The target is a cupin domain protein from Lactuca, annotated as containing an (S)-ureidoglycine aminohydrolase domain. The sequence shown may be only one domain of it.

Target sequence: MASLIISPPLISSSKRTKPEFKTSHSSTHGGGMIISMQRPLEEIYSIRVEKNVSKERLSELGVSKWSTWKTGKCNVPWDWHVDQLVYIEEGEVRVVPEGSERHMSFVAGDLVRYPKWFEADLWFNGYYQERYSFRAYGDD

The site lies largely on strands, which carry Ser67, Trp69, Trp78, Tyr132, Ser133 and Phe134. Loops add Trp66, His81, Val82 and Lys116, and a helix adds Lys65.

The binder is a nanobody, numbered sequentially along its chain: EVQLVESGGGQVETGGSLRLSCQASGSTSSINDMAWFRQRPGKEREFVATISRDGDDITYGSSVKGRFTISRDNAKSTVYLQMNSLKPEDTAVYYCYAVLLFGESWGQGTQVTVSS

Folding the sequences together gives this model.
């Protein structure tokens, strides 16, 4: 259950630069509507997400062989030392990148790839179950 | 709390083989995945291989795939790295790594030196 490890290693990760995110805004002018949207956190932090993943896709990836992790309501900090694929079987995780005021939410049926060096607080508001597998950089 | 101790490092000629072992002690029932990382001279620590608790999910770094084999023996709380067809660029400190139910553990490393 690597994705939910709460203790960082004694050996420091390389320094990473987090994108500075400016406030989002919406505006309306001229009788029309212009909507300004913040960049998705997934783009900023290079989080790859596939929604509502098919059983065929899961079979191709070999998800049935992956490690399982389960938890109830909790909050844990996390630091990835290697890319990790995570398939969420039940529940929701809220992912707050270090230094961010915003979060991403991933739910049952999502396949998420967290990149090496990503750091975040993970929030679970109830029962949660995932399968995960580590991946070398560039593997999909 | 889990301690990891690597062994089997040493010096070997190009094309040779070595087998690394990493034995876990302490709260070993909390160990899930186990892995090997390495740090080559002047480089950042890099992923080598990982193996799931049941041994069913195994992943390799691209530079070692086909030459290295990870395996584990849960009865002995031990993970192995069989390194074949060794090259000078495999010279590194090799670190054992364990994923726990909550947290992680690292070994202190073992030196592997591959000579021409």
């Amino acid at each position: 259950m690597a994705s939910l490890i709460i203790s960082p290693p004694l050996i420091s990760s390389s320094k990473r630069t987090k994108p500075e995110f400016k406030t989002s805004h919406s505006s309306t002018h001229g009788g029309g509507m212009i909507i300004s949207m913040q960049r998705p956190l997934e783009e900023i932090y290079s989080i790859r997400v596939e929604k509502n993943v098919s059983k065929e896709r899961l079979s191709e990836l070999g998800v049935s062989k992956w490690s399982t992790w389960k938890t109830g309501k909790c909050n844990v900090p996390w630091d990835w030392h290697v890319d990790q694929l995570v398939y969420i079987e039940e529940g929701e995780v809220r992912v707050v990148p270090e230094g961010s005021e915003r979060h991403m939410s991933f739910v049952a049926g999502d396949l998420v790839r967290y990149p090496k060096w990503f750091e975040a607080d993970l929030w679970f508001n109830g029962y949660y179950q995932e399968r995960y597998s580590f991946r070398a950089y560039g593997d999909d | 709390e889990v301690q990891l101790v690597e062994s089997g490092g040493g010096q070997v000629e190009t094309g040779g083989s070595l087998r690394l072992s990493c034995q876990a002690s302490g709260s070993t029932s909390s160990i899930n995945d186990m892995a090997w990382f390495r740090q080559r001279p002047g480089k950042e620590r890099e992923f080598v291989a990982t193996i799931s608790r049941d041994g069913d999910d195994i992943t390799y770094g691209s530079s070692v795939k086909g030459r290295f084999t990870i395996s584990r023996d849960n009865a002995k709380s031990t993970v192995y790295l069989q390194m074949n067809s060794l090259k000078p660029e495999d010279t590194a400190v090799y670190y054992c790594y364990a994923v726990l139910l909550f947290g992680e553990s690292w070994g202190q490393g073992t030196q592997v030196t591959v000579s021409s």

Every structure and binding outcome here is computed rather than measured. Each trial makes substitutions in the baseline, the best design so far.

Trial 1. Is there any binding penalty from T50V+G103Y?

Result: None is predicted, and no bonus either, so the baseline stays. In CDR2, valine rests on target Phe134 as the similarly sized threonine does. In CDR3, Gly103 grazes target Ile5 and Ser7, while tyrosine finds no lasting partner for its ring.

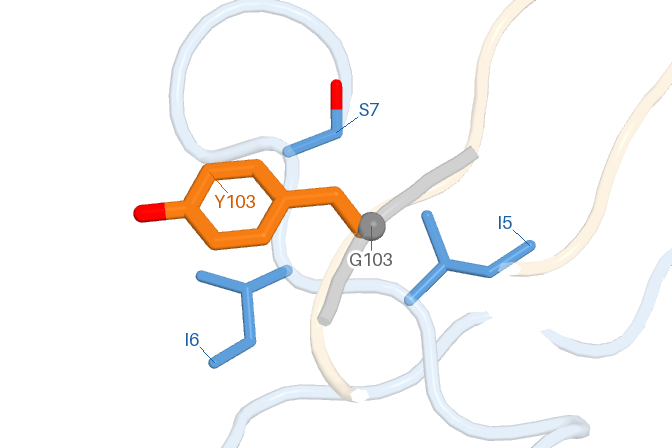
G103Y beside target Ile5, Ile6 and Ser7, with the old residue gray, the new one orange and the target's residues blue. Here and below, any dashes link polar atoms that lie close in one sampled model; some don't hold up in repeat predictions, and the text doesn't count them.

Trial 2. How does N32Q+E104Q change affinity?

Result: Predicted affinity falls sharply, and both substitutions are dropped. In the baseline, binder Asn32 hydrogen-bonds to target Tyr132, and binder Glu104 to target His81. The variant cannot be placed reliably. Either the longer amide at 32 or the lost charge at 104 could be responsible.

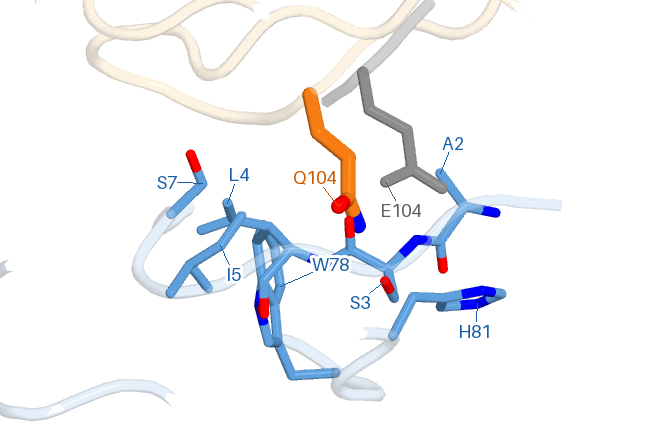
E104Q with target Ile5, Trp78 and His81.

Trial 3. Is binding gained or reduced with T59L?

Result: Greatly reduced in the model, so threonine stays. Binder Thr59 lies against target Phe134 and hydrogen-bonds to its backbone. Leucine, which has no hydroxyl, gives up both contacts and leans on target Arg135. Binder Asp57 also stops packing against target Trp66.

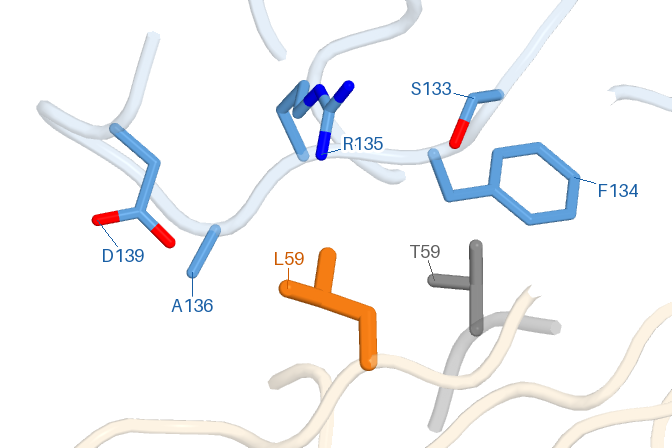
T59L with target Ser133, Phe134 and Arg135.

Trial 4. What is the likely effect of V99L?

Result: A predicted gain in binding, making this the baseline. Val99 in CDR3 touches target Met1 and Phe134. With the binder repositioned, leucine meets target Trp78, Tyr132 and Phe134, and framework Glu44 gains contact with target Trp117. The longer nonpolar side chain probably fills this aromatic patch better.

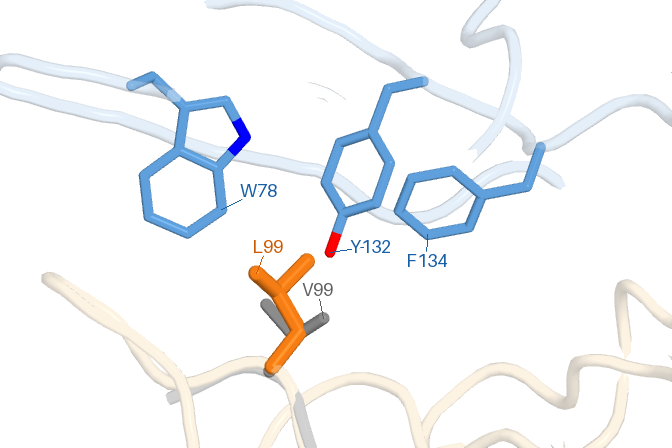
V99L with target Trp78, Tyr132 and Phe134, the old binder laid onto the new pose.

Trial 5. Would T50N+T59V make the binder hold the target more firmly?

Result: Yes, the modelled hold is firmer, and both substitutions carry forward. Both positions still touch target Phe134, although valine cannot make threonine's hydrogen bond. The binder shifts, bringing its Asp56 against target Lys65 and its Tyr97 against Phe134. That added packing may explain the gain, but neither substitution can be credited alone.

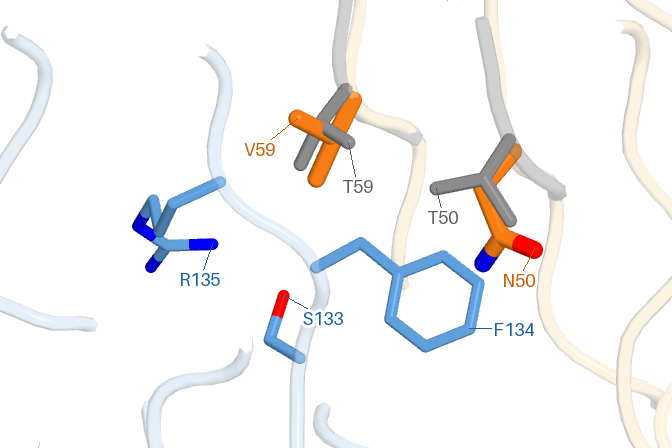
T50N+T59V with target Ser133, Phe134 and Arg135.

Trial 6. With D56L+V59T+L101P+G103S swapped in, does the binder hold on any differently?

Result: Yes, it is predicted to hold on better, and it becomes the baseline. Restored Thr59 regains its bond to the backbone of target Phe134. Binder Leu56 takes over the packing against target Lys65, and Pro101 keeps a backbone hydrogen bond to target Trp69, perhaps while stiffening CDR3. In the adjusted pose, binder Ser103 only brushes target Trp78, and Glu104 stops packing on that ring. The four contributions cannot be separated.

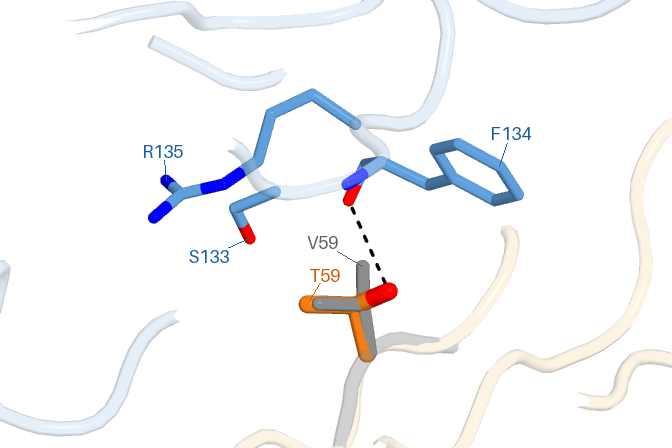
V59T with target Ser133, Phe134 and Arg135, the old binder laid onto the new pose.

Trial 7. Is there any binding penalty from L99N+S103H?

Result: Yes, a penalty is predicted, and the baseline stands. Binder Asn99 hydrogen-bonds to target Tyr132 but forfeits leucine's packing in the aromatic patch, and binder Tyr97 leaves target Phe134. Histidine at 103, like serine, hardly reaches target Trp78. Trading nonpolar contact for a polar bond at 99 is the likelier cause.

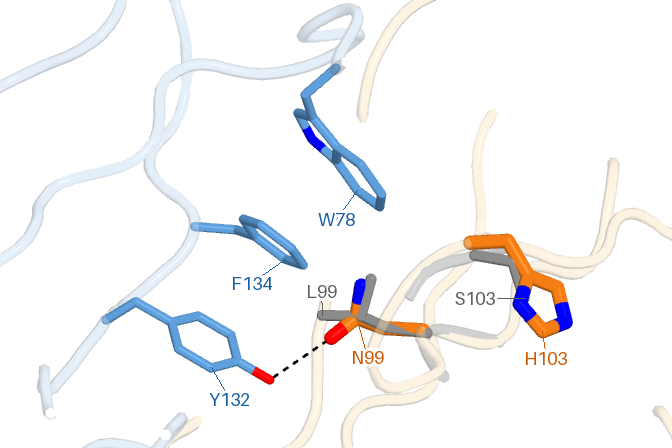
L99N+S103H with target Trp78, Tyr132 and Phe134, the old binder laid onto the new pose.

Trial 8. How does L56R change affinity?

Result: Computed affinity is about the same, so leucine stays. In a shifted pose, arginine still lies along target Lys65 and adds a hydrogen bond to the backbone of target Ser64. It also brings positive charge near target Arg131, which may cancel the benefit.

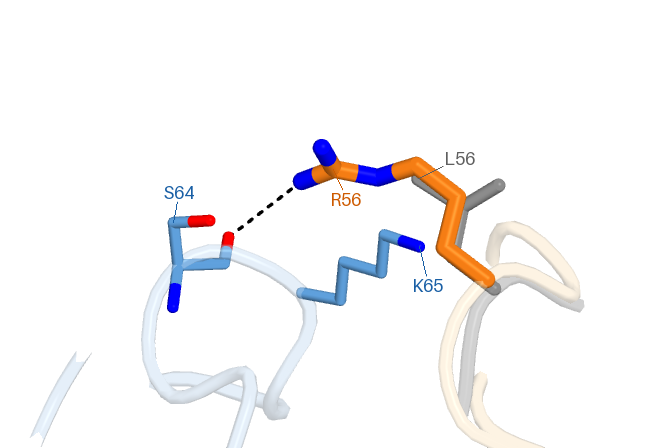
L56R with target Ser64 and Lys65.

Trial 9. Is binding gained or reduced with N50L+S52L+S103K+E104Q?

Result: Predicted binding is greatly reduced, and nothing is kept. In the baseline, binder Asn50 touches target Phe134, binder Glu104 bonds to target His81, and both serines make only glancing contact. The variant has no dependable pose to explain the loss, though it shares E104Q with trial 2.

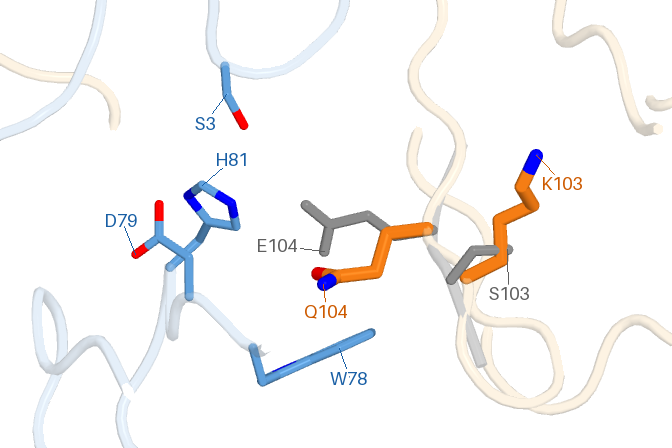
S103K+E104Q with target Trp78, Asp79 and His81, the variant laid onto the earlier design's pose.

Trial 10. What is the likely effect of D57W+L99F+P101Y+S103G?

Result: A large predicted loss, leaving the baseline in place. Binder Trp57 keeps aspartate's contacts with target Trp66 and Ser133 and adds Gly62 and Lys65. Binder Phe99 keeps leucine's partners, Tyr101 adds a bond to the backbone of target Lys70, and Gly103 makes little contact. The binder moves, and its Leu56 loses target Lys65. These contacts do not explain so large a loss.

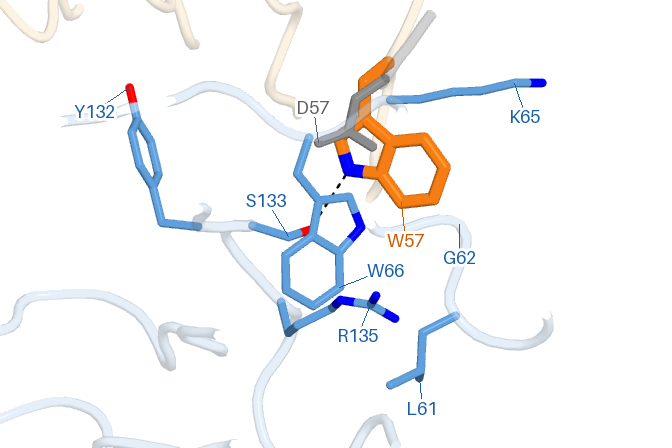
D57W with target Gly62, Lys65, Trp66 and Ser133.

Trial 11. Would T59Q make the binder hold the target more firmly?

Result: No, about as firmly as before in the model, so threonine stays. The pose changes, and glutamine only skims target Ser133, Phe134 and Arg135. Threonine's hydrogen bond thus seems dispensable here, so its loss alone may not explain trial 3.

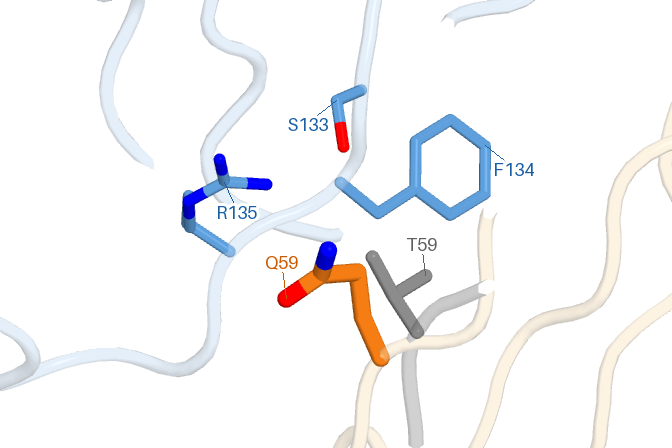
T59Q with target Ser133, Phe134 and Arg135.

Trial 12. With Y97F+L99A+F102Q+S103P swapped in, does the binder hold on any differently?

Result: Yes, its predicted hold is far weaker, and the variant is dropped. Binder Phe97 keeps target Phe134 and adds His81, but binder Ala99 and Pro103 have no stable partners. Binder Phe102 covers target Trp69, Thr71 and Val76, whereas glutamine goes to Trp78. As the binder shifts, its Pro101 loses the bond to Trp69. Stripping hydrophobic bulk from CDR3 plausibly loosens the loop's grip.

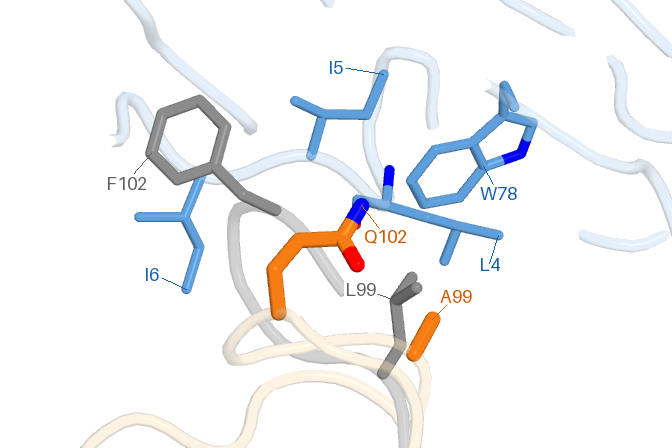
L99A+F102Q with target Leu4, Ile5, Ile6 and Trp78, the old binder laid onto the new pose.

Trial 13. Is there any binding penalty from N32I+N50I+L56Q+F102M?

Result: Yes, a heavy one is predicted, and the baseline stands. Binder position 32 stays marginal, and Ile50 still meets target Phe134. Gln56 nearly loses target Lys65, while Met102 keeps target Trp69 and Val76 but not Thr71. In the altered pose, framework Glu44, Arg45 and Phe47 lose contacts with target Trp117, Lys116 and Phe134, respectively, so the damage may be spread across the interface.

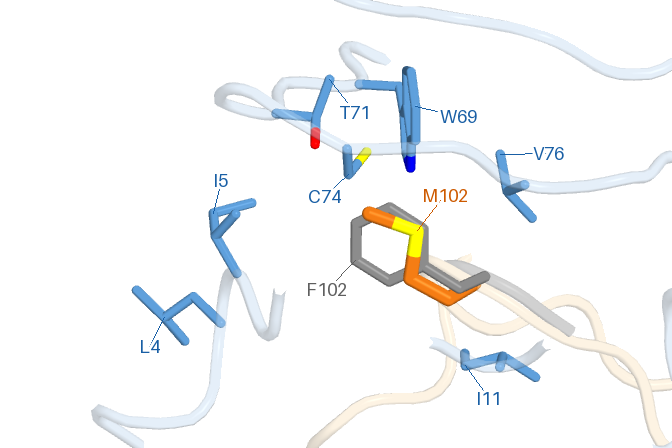
F102M with target Trp69, Thr71 and Val76, the old binder laid onto the new pose.

Trial 14. How does D57Y+T59L change affinity?

Result: Computed affinity drops steeply, and neither substitution is kept. Binder Tyr57 retains target Trp66 and Ser133 and reaches Lys65, which binder Leu56 loses as the pose moves. Leu59 touches target Phe134 and Arg135 without threonine's hydrogen bond. T59L is harmful alone in trial 3, and the echo of trial 10 suggests that a ring at 57 may also displace Leu56.

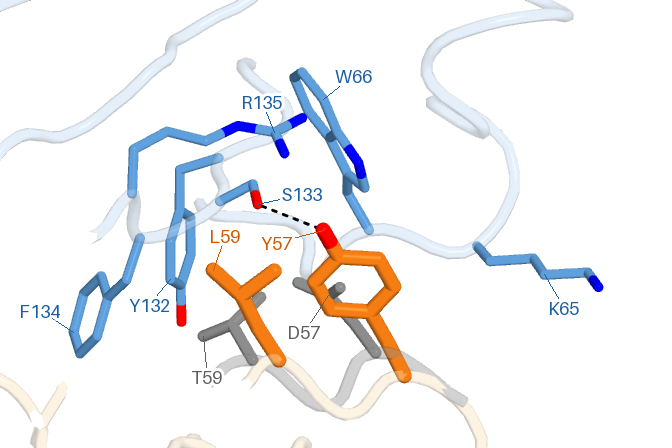
D57Y+T59L with target Lys65, Trp66, Ser133, Phe134 and Arg135.

Trial 15. Is binding gained or reduced with N50F+Y97I+S103M+E104Y?

Result: Greatly reduced in the prediction, so the baseline remains. The substitutions replace binder Asn50 and Tyr97, both against target Phe134, along with peripheral Ser103 and the Glu104 that bonds to target His81. No trustworthy pose emerges, so the cause stays open.

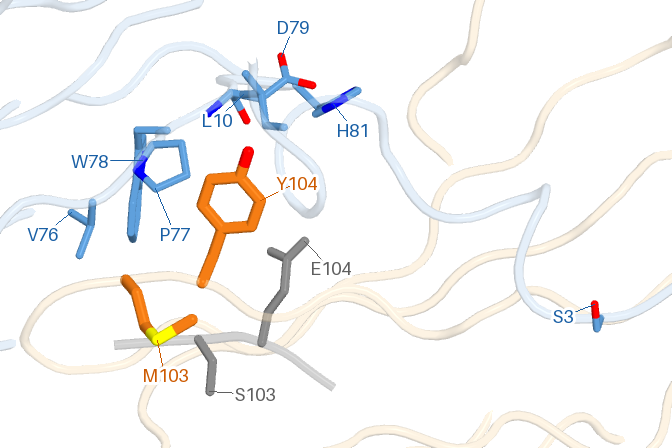
S103M+E104Y with target Trp78, Asp79 and His81.

The best design comes from trial 6. It carries T50N+D56L+V99L+L101P+G103S relative to the start, has a confidently modelled interface and is predicted to bind far better.

Final sequence: EVQLVESGGGQVETGGSLRLSCQASGSTSSINDMAWFRQRPGKEREFVANISRDGLDITYGSSVKGRFTISRDNAKSTVYLQMNSLKPEDTAVYYCYALLPFSESWGQGTQVTVSS

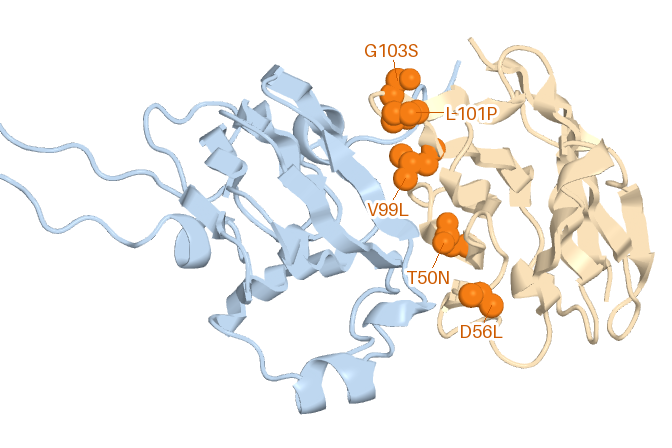
The final complex, with the target pale blue, the binder pale orange and side chains that differ from the start as orange spheres.

The predictions favor a binder that covers the target's aromatic strands with hydrophobic CDR3 side chains. The clearest case is leucine at 99, against target Trp78, Tyr132 and Phe134. Phenylalanine at 102, over target Trp69, Thr71 and Val76, has support only from combined substitutions. Binder Phe47, Asn50, Thr59 and Tyr97 surround target Phe134, and either leucine or arginine at 56 suits target Lys65.

The favored design also keeps hydrogen bonds from binder Asp33 to target Ser67 and Tyr132, Asp57 to target Ser133, the Pro101 backbone to target Trp69, and Glu104 to target His81. Every variant that replaces Glu104 lacks a reliable pose, although none changes it alone.

The predictions argue against leucine at binder position 59 and, less directly, against rings at 57 and tiny, polar or aromatic side chains at 99. Extra bulk and extra contacts do not by themselves improve predicted binding.